Reading the mutations in a minibinder for a bacterial DUF3795 protein

The starting design is a 69-residue minibinder with three helices, set against a bacterial DUF3795 domain-containing protein. All structures and outcomes here are computed, with effects on binding inferred from modelled complexes rather than measured.

Target sequence: MMDKIAYCGFDCTKCPLYLLSKGNLDKVERERITVKLLEEYKELKREDLYCEGCKSNGKLFPYCNDCYIRKCCEAKGINNCSECAEFPCQELKDIFSKFPEGLENLKNFKLKNKR

Starting binder: QQQQRRRRSRAERRAAREYFASRFRAALRLRKALKASSSSESSLTREERRLRRNKMPYFHQAAYLLLQD

Folding the sequences together gives this model.
């Protein structure tokens, strides 16, 4: 269950791009979510609305390619930022002020794996 | 002793969505500026550098909150 926690702590199962890629959505629901995203984010294209999760071996949303948090975790060989000795670093502090569930997800992941 | 954090209200979630969406759009503008060679990485403030390279946490939060409506 917590295996779907992104490197930054976000729960991928709550992301609309993940739902479009891995969810059991019919065509009507897929179009509804797609239109809603495109109306909110005019910078996006339909063909880019796809993500299987940043910790997967699958296709990722194009903007994930230059995500510093993911690259930092991959370089350190850690599962997410909760395993970093510098947790929480300034990168995380910038997003934690508006991302309270992500911080809790990371803390819960750390506790769960502290055997 | 710290109090348990209160859950966000509907108005707070809407404000957070708008904030995250604006941060994501700002990050895209910085990305475009660097690609067009109109600025370099060294000309960005520390905050702008973190924003540009970590746009995905802001997008995920904005998109999640968008679907909650």
């Amino acid at each position: 269950m917590m295996d779907k926690i992104a490197y930054c702590g976000f729960d991928c199962t709550k992301c609309p791009l993940y739902l479009l890629s891995k969810g059991n959505l019919d065509k009507v629901e897929r179009e509804r979510i797609t239109v809603k995203l495109l109306e909110e984010y005019k910078e996006l294209k339909r063909e880019d609305l796809y993500c299987e999760g940043c910790k997967s071996n699958g296709k990722l949303f194009p903007y994930c390619n230059d995500c510093y948090i993911r690259k930092c975790c991959e370089a350190k060989g850690i599962n997410n930022c909760s395993e970093c000795a510098e947790f929480p670093c300034q990168e995380l502090k910038d997003i934690f002020s508006k991302f309270p569930e992500g911080l809790e997800n990371l803390k819960n992941f750390k506790l769960k794996n502290k055997r | 002793q710290q109090q348990q954090r209160r859950r966000r209200s509907r108005a707070e979630r809407r404000a957070a969505r708008e904030y995250f969406a604006s941060r994501f759009r700002a990050a895209l503008r910085l990305r475009k500026a660097l690609k067009a060679s109109s600025s370099s990485e060294s000309s960005l403030t520390r905050e702008e550098r973190r924003l540009r390279r970590n746009k995905m946490p802001y997008f995920h939060q904005a998109a999640y909150l968008l679907l909650q409506d």

The binder's third helix lies along a largely hydrophobic target surface that includes Phe10, Pro16, Tyr41, Phe61 and Ile95. Its first helix runs past target Glu40, Tyr41, Glu43 and Tyr63, while its second helix and the following loop meet target Tyr68, Glu91 and Asp94. Every mutation is in the binder, and each variant is built on and compared with the reference, the best design so far.

1. Q: Is my colleague right that R5A is predicted to bind more poorly than the reference? A: No, predicted binding is comparable. Position 5 lies in the binder's opening loop, where neither arginine nor alanine keeps a steady hold on the target.

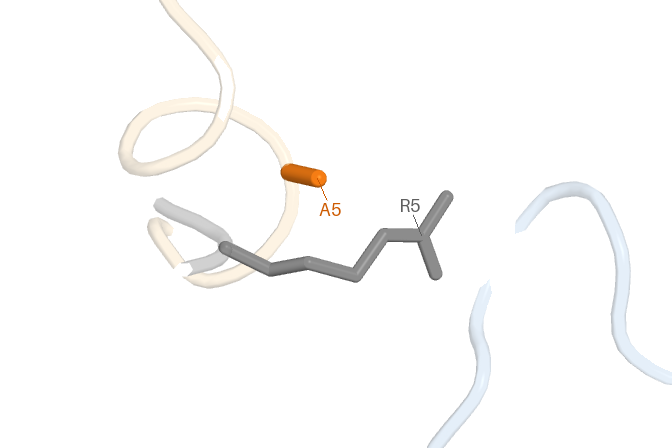
R5A, with the old binder laid onto the new pose and no target residue near enough to draw; close-ups show old side chains in gray, new ones in orange and target residues in blue. In every panel, a dashed line is a polar contact in that particular model; the text follows the consensus of the predictions, so the two can differ.

2. Q: Tell me what R31F does to predicted affinity. A: It leaves it about unchanged. In the first helix, phenylalanine rests against target Tyr63 just as arginine does, suggesting that this contact needs no positive charge.

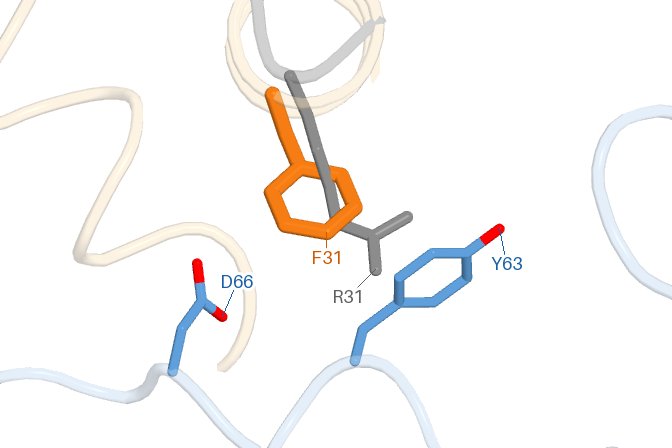
R31F with target Tyr63 and Asp66.

3. Q: Are F24I, L28Y and F59V together predicted to strengthen or weaken binding? A: To weaken it. Binder Phe59, in the third helix, touches target Leu17, Tyr41, Leu44 and Phe61, whereas valine reaches only Phe61. In the first helix, binder Ile24 keeps target Tyr41 but loses Tyr63, and binder Tyr28 retains leucine's partners. Shrinking the two aromatic side chains probably leaves hydrophobic surface uncovered, though their effects cannot be separated.

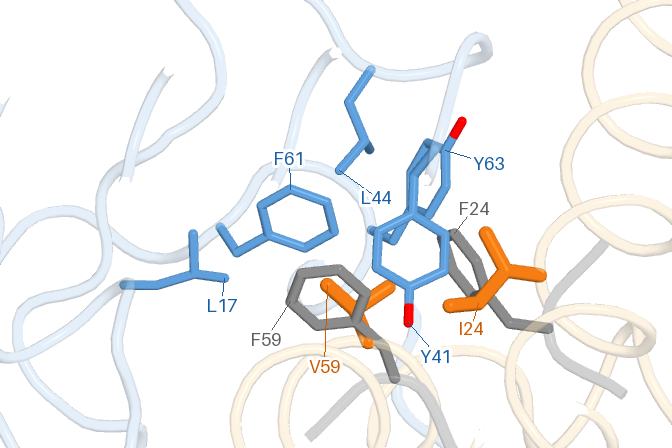
F59V and F24I with target Leu17, Tyr41, Leu44, Phe61 and Tyr63.

4. Q: My colleague expects R50Q, R53A and Q61E together to bind more poorly. Do the predictions agree? A: No, binding is comparable. The second helix gives up its salt bridges to target Asp94 and Glu91, while binder Glu61 adds target Phe10 to the existing Phe99 contact. New bridges from binder Arg8 to target Glu101 and binder Arg17 to target Glu40 may compensate.

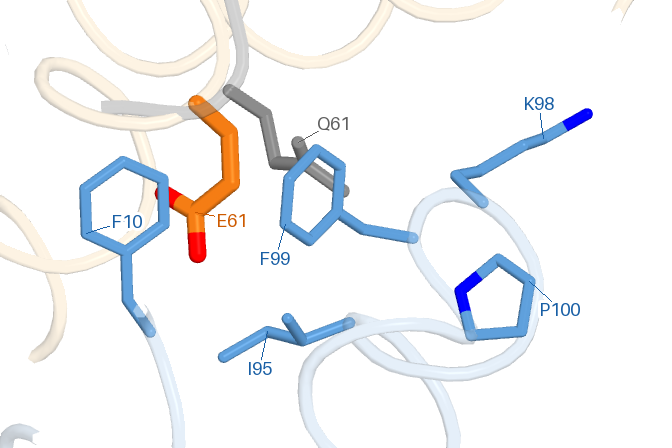
Q61E with target Phe10, Ile95, Lys98, Phe99 and Pro100.

5. Q: What do R52G, R53K and L66K do to predicted affinity? A: They lower it. Binder Leu66, late in the third helix, nestles against target Lys36, Leu37 and Glu40; lysine trades this for a salt bridge to Glu40. Binder Lys53 keeps target Tyr68 but loses the Glu91 bridge, and Gly52 may loosen the second helix. Since variant 4 tolerates losing that bridge, the lost leucine contacts or the glycine are likelier causes.

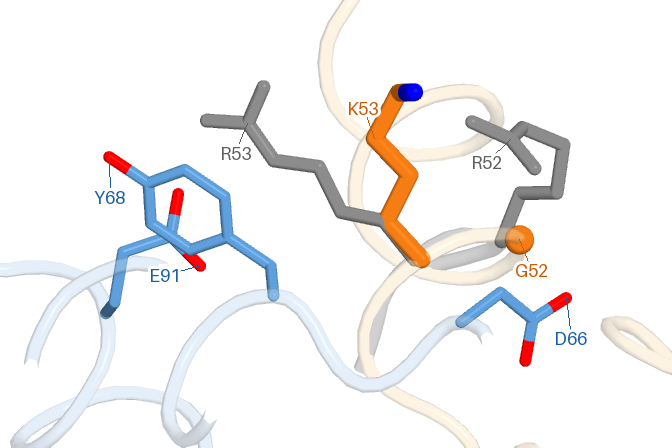
R53K and R52G with target Asp66, Tyr68 and Glu91.

6. Q: Is R25H predicted to strengthen or weaken binding? A: Neither; it stays about the same. Binder Arg25, in the first helix, forms salt bridges with target Glu40 and Glu43, whereas histidine leans on target Tyr41. Binder Arg17 picks up Glu40, which may offset the loss.

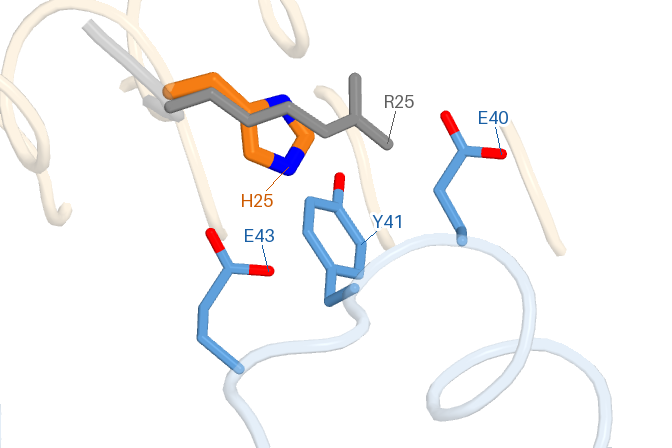
R25H with target Glu40, Tyr41 and Glu43.

7. Q: Is it true, as my colleague thinks, that F24P, R53I and Y64R together bind more poorly? A: Yes, far more poorly in the prediction. The binder finds no reliable placement, so its new contacts are unknown. Proline removes the ring touching target Tyr41 and Tyr63 and could disrupt the first helix. Binder Arg64 would put positive charge where tyrosine meets target Phe10 and Lys14, and Ile53 cannot form a salt bridge. No single cause is isolated.

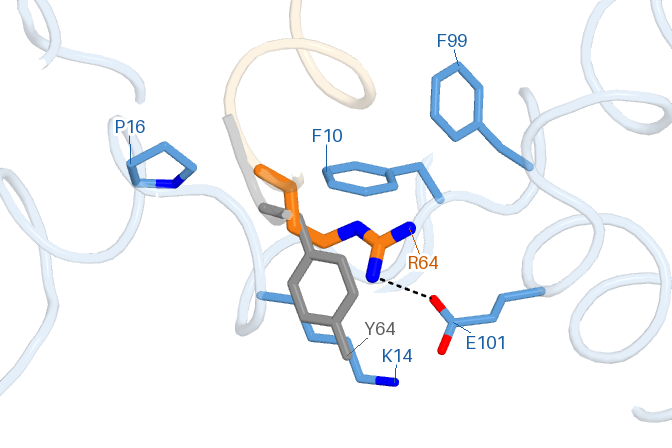
Y64R with target Phe10, Lys14, Pro16, Phe99 and Glu101.

8. Q: Tell me what N54G does to predicted affinity. A: It leaves it much as it is. Binder Asn54, in the loop before the third helix, hydrogen-bonds to target Glu91 and the Ile69 backbone. Glycine makes a backbone hydrogen bond with target Tyr68 instead, so the asparagine side chain appears dispensable.

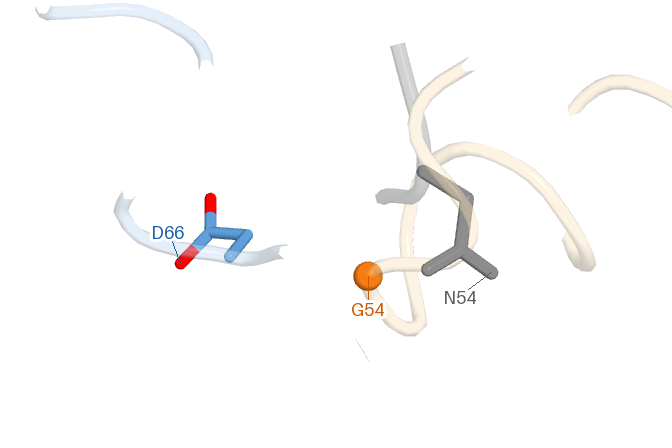
N54G with target Asp66, the old binder laid onto the new pose.

9. Q: Are R8F, L28Q and F59T predicted to strengthen or weaken binding? A: To weaken it greatly. The complex is too uncertain for contacts to be read. Binder Arg8 only grazes the target, but Leu28 lies against target Glu43 and Tyr63, and Phe59 sits among hydrophobic residues. Making both of these positions polar plausibly undermines the interface.

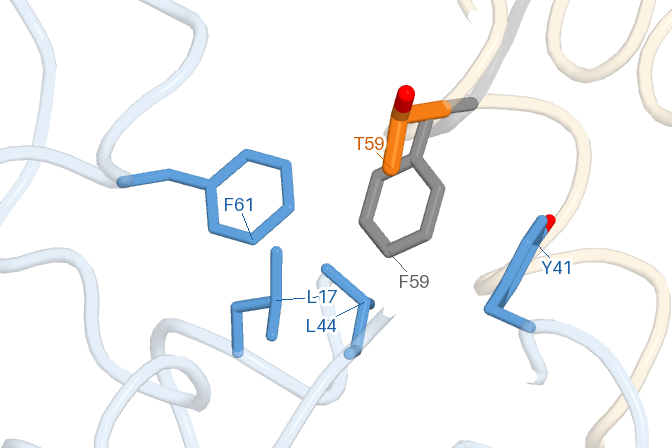
F59T with target Leu17, Tyr41, Leu44 and Phe61.

10. Q: My colleague expects poorer binding from R25Y, R53H and L67V. Is that the prediction? A: No, binding is comparable. Binder Tyr25 exchanges arginine's salt bridges for contact with target Tyr41, as histidine does in variant 6. Binder His53 keeps target Tyr68 and hydrogen-bonds to Asp66 in place of bridging to Glu91. Near the binder's end, Val67 preserves leucine's contacts with target Pro16 and Ile33.

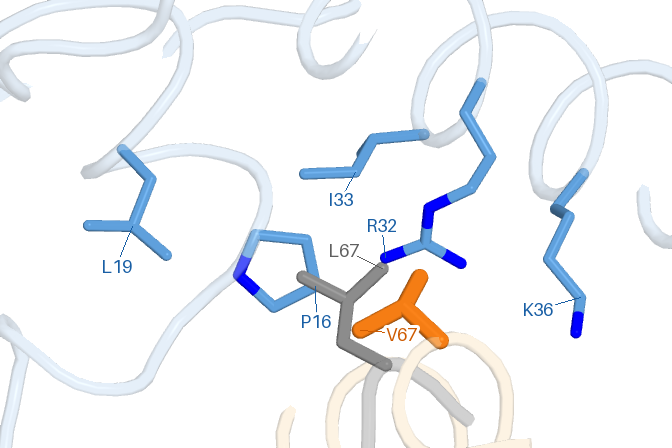
L67V with target Pro16, Leu19, Arg32, Ile33 and Lys36.

11. Q: What do F20H, M56F and Q61Y do to predicted affinity? A: They leave it about unchanged. Binder His20 stays by target Lys98 and adds a hydrogen bond to the Ile95 backbone. In the third helix, binder Phe56 exchanges target Tyr63 for Cys67, and binder Tyr61 spreads beyond target Phe99 to Phe10, Ile95 and Phe96. The contacts do not explain why this wider coverage brings no gain.

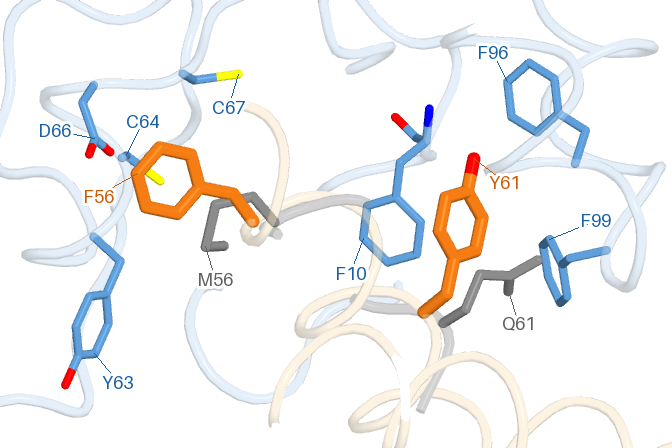
Q61Y and M56F with target Phe10, Tyr63, Cys64, Asp66, Cys67, Phe96 and Phe99.

12. Q: Is F24W predicted to strengthen or weaken binding? A: To strengthen it, and this variant becomes the reference. Tryptophan keeps phenylalanine's contacts with target Tyr41 and Tyr63 and adds a hydrogen bond to Glu43. Its broad ring with an NH donor seems suited to an aromatic patch with an acidic edge. Here the gain belongs to one mutation.

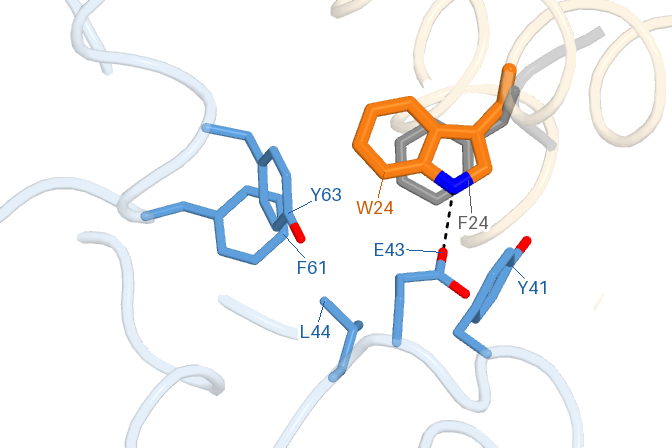
F24W with target Tyr41, Glu43, Leu44, Phe61 and Tyr63.

13. Q: Is my colleague right to expect poorer binding from A62S, Y64E and L67M? A: No, predicted binding is stronger, and all three enter the reference. In the third helix, Ala62 only brushes target Tyr41, whereas serine hydrogen-bonds to it. Binder Glu64 keeps target Phe10 and Lys14 and adds Phe99, while binder Met67 retains target Pro16 and Ile33. The serine is an attractive explanation, but it is not tested alone.

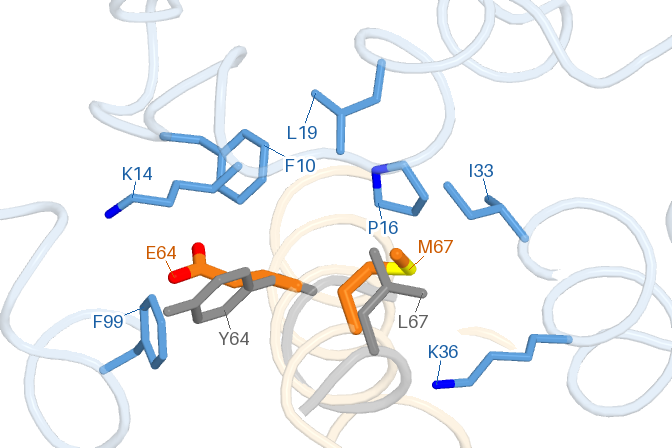
Y64E and L67M with target Phe10, Lys14, Pro16, Leu19, Ile33, Lys36 and Phe99.

14. Q: Tell me what R50N, H60I and S62W do to predicted affinity. A: They lower it sharply. Binder Trp62 touches target Glu40 and Tyr41 but loses serine's hydrogen bonds, and its bulk may disturb the third helix's seating. Binder Ile60 keeps histidine's contact with target Phe10 and adds Cys15, while binder Asn50 gains hydrogen bonds to target Glu91 and Asp94. The contacts only partly explain so large a drop.

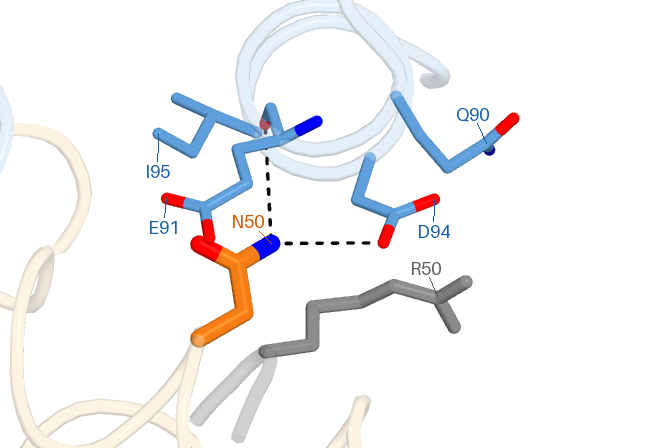
R50N with target Gln90, Glu91, Asp94 and Ile95.

15. Q: Are R23K, N54L and E64Y predicted to strengthen or weaken binding? A: Neither; it stays about the same. Binder Lys23 loses a glancing contact with target Asp94, and binder Leu54 rests against target Glu91 and Ile95 without asparagine's hydrogen bond. Binder Tyr64 touches target Phe10, Lys14 and Phe99 just as glutamate does, suggesting that negative charge is not essential there.

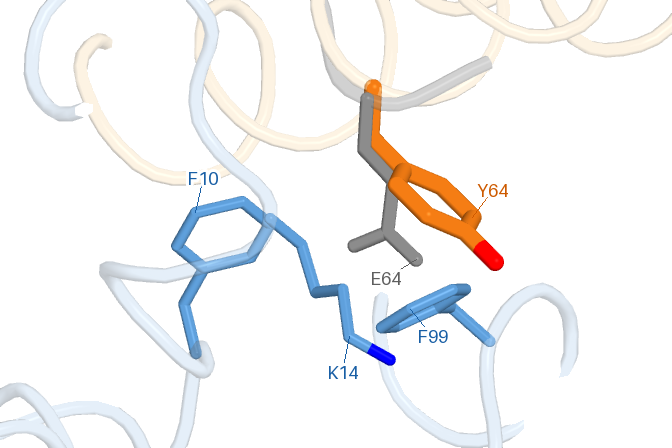
E64Y with target Phe10, Lys14 and Phe99.

16. Q: My colleague thinks R8N, W24I and H60I together bind more poorly. Do the predictions agree? A: Yes, and by a wide margin. Binder Trp24 spans target Tyr41, Glu43, Leu44 and Tyr63, while isoleucine reaches only Tyr41, echoing variant 3. Binder Asn8 loses only faint contacts. Binder Ile60 again touches target Phe10 and Cys15, and since it also appears in variant 14, it may share the blame.

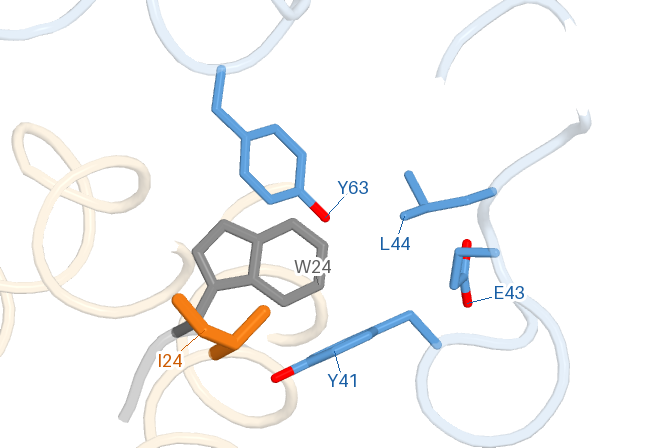
W24I with target Tyr41, Glu43, Leu44 and Tyr63.

17. Q: What do F20M, R52V and M56A do to predicted affinity? A: They raise it, and all three are carried into the reference. Binder Met20 keeps target Lys98 and exchanges Ile95 for Phe99, while binder Val52 has no lasting target contact. Binder Ala56 retains target Tyr63 and Cys64 but gives up Phe61 and Cys67. A smaller residue may let the third helix settle better, but the contacts do not establish which mutation helps.

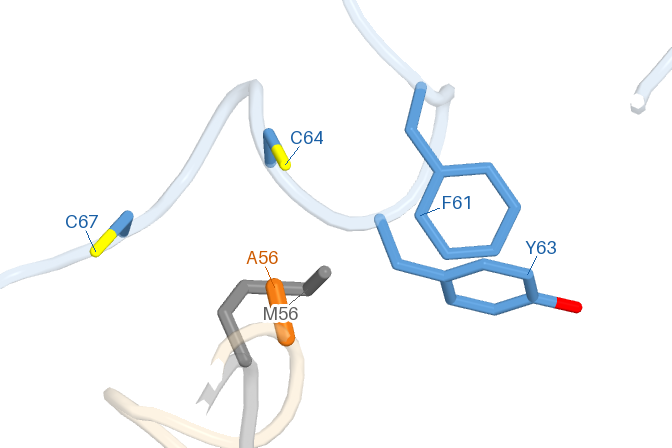
M56A with target Phe61, Tyr63, Cys64 and Cys67.

18. Q: Are Q3N, L28I and A56E predicted to strengthen or weaken binding? A: To weaken it. Binder Glu56 adds a hydrogen bond to the target's Cys67 backbone, but brings charge to a site where alanine, methionine and phenylalanine are accommodated. The cost of stripping water from that charge may outweigh the bond. Binder Ile28 also loses target Glu43 while keeping Tyr63, and Asn3 loses only a marginal contact.

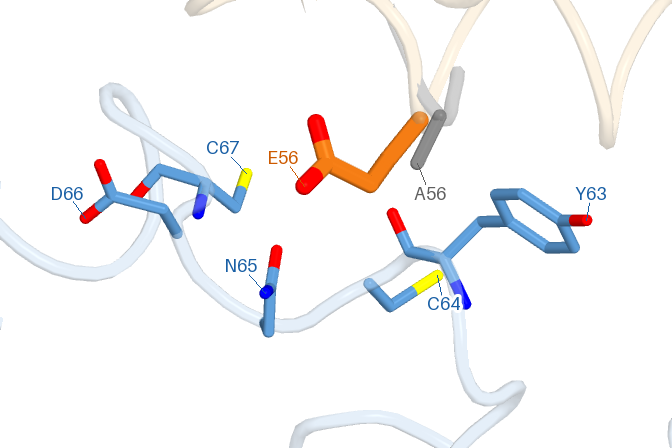
A56E with target Tyr63, Cys64, Asn65, Asp66 and Cys67.

19. Q: Is it true, as my colleague thinks, that N54D, F59M and E64Y together bind more poorly? A: Yes, predicted binding is weaker. Binder Asp54 replaces a hydrogen bond to target Glu91 with a nearby like charge. Binder Met59 keeps target Tyr41 and Phe61 but loses Leu17 and Leu44. Binder Tyr64 retains glutamate's contacts and is tolerated in variant 15, so charge repulsion and the lost aromatic ring are the likelier causes.

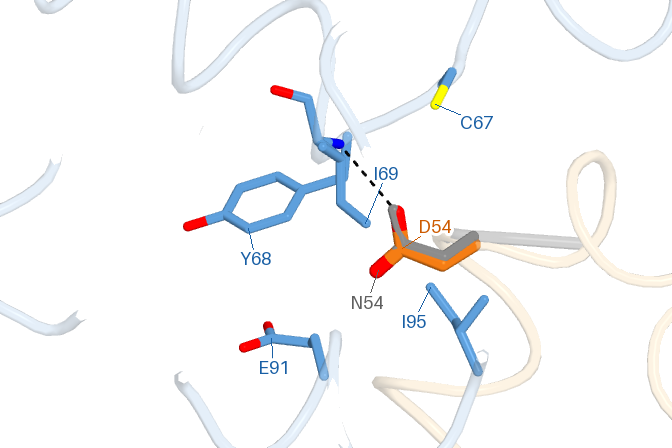
N54D with target Cys67, Tyr68, Ile69, Glu91 and Ile95.

The best design overall is variant 17, which carries F20M, F24W, R52V, M56A, A62S, Y64E and L67M. It is predicted to bind far better than the starting design, with a confidently modelled interface.

Final binder: QQQQRRRRSRAERRAAREYMASRWRAALRLRKALKASSSSESSLTREERRLVRNKAPYFHQSAELLMQD

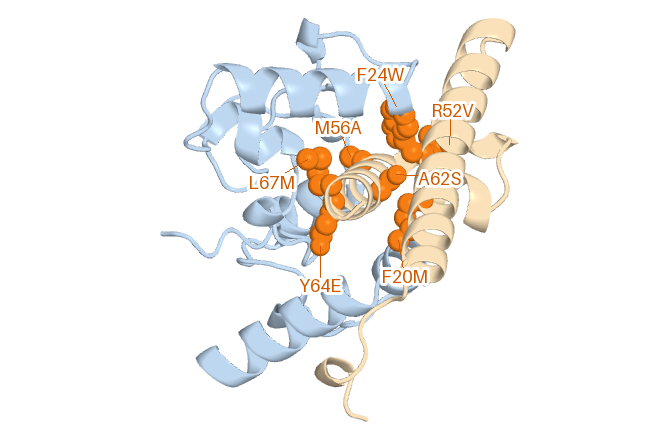
The final complex, with the target in pale blue, the binder in pale orange and side chains that differ from the start as orange spheres.

The predictions favor a binder that covers the target's hydrophobic patch around Tyr41, Leu44, Phe61 and Tyr63 with large aromatic side chains. Tryptophan at binder position 24 has the clearest support, and phenylalanine at 59 appears to anchor the third helix. Binder Leu28, His60 and Leu66 are also worth keeping, although they, like Phe59, are changed only in combinations.

Around these anchors, the predictions favor a small hydrogen-bonding residue at binder position 62 facing target Tyr41, an uncharged residue such as alanine at 56, and a nonpolar residue at 67 against target Pro16 and Ile33. Glutamate or tyrosine serves at binder position 64, and the salt bridges from binder positions 25, 50 and 53 appear replaceable. The changes to avoid, on the evidence of combined mutations, are smaller side chains at binder positions 24 and 59, isoleucine at 60, great bulk at 62, acidic residues at 54 and 56, and positive charge at 64 or 66.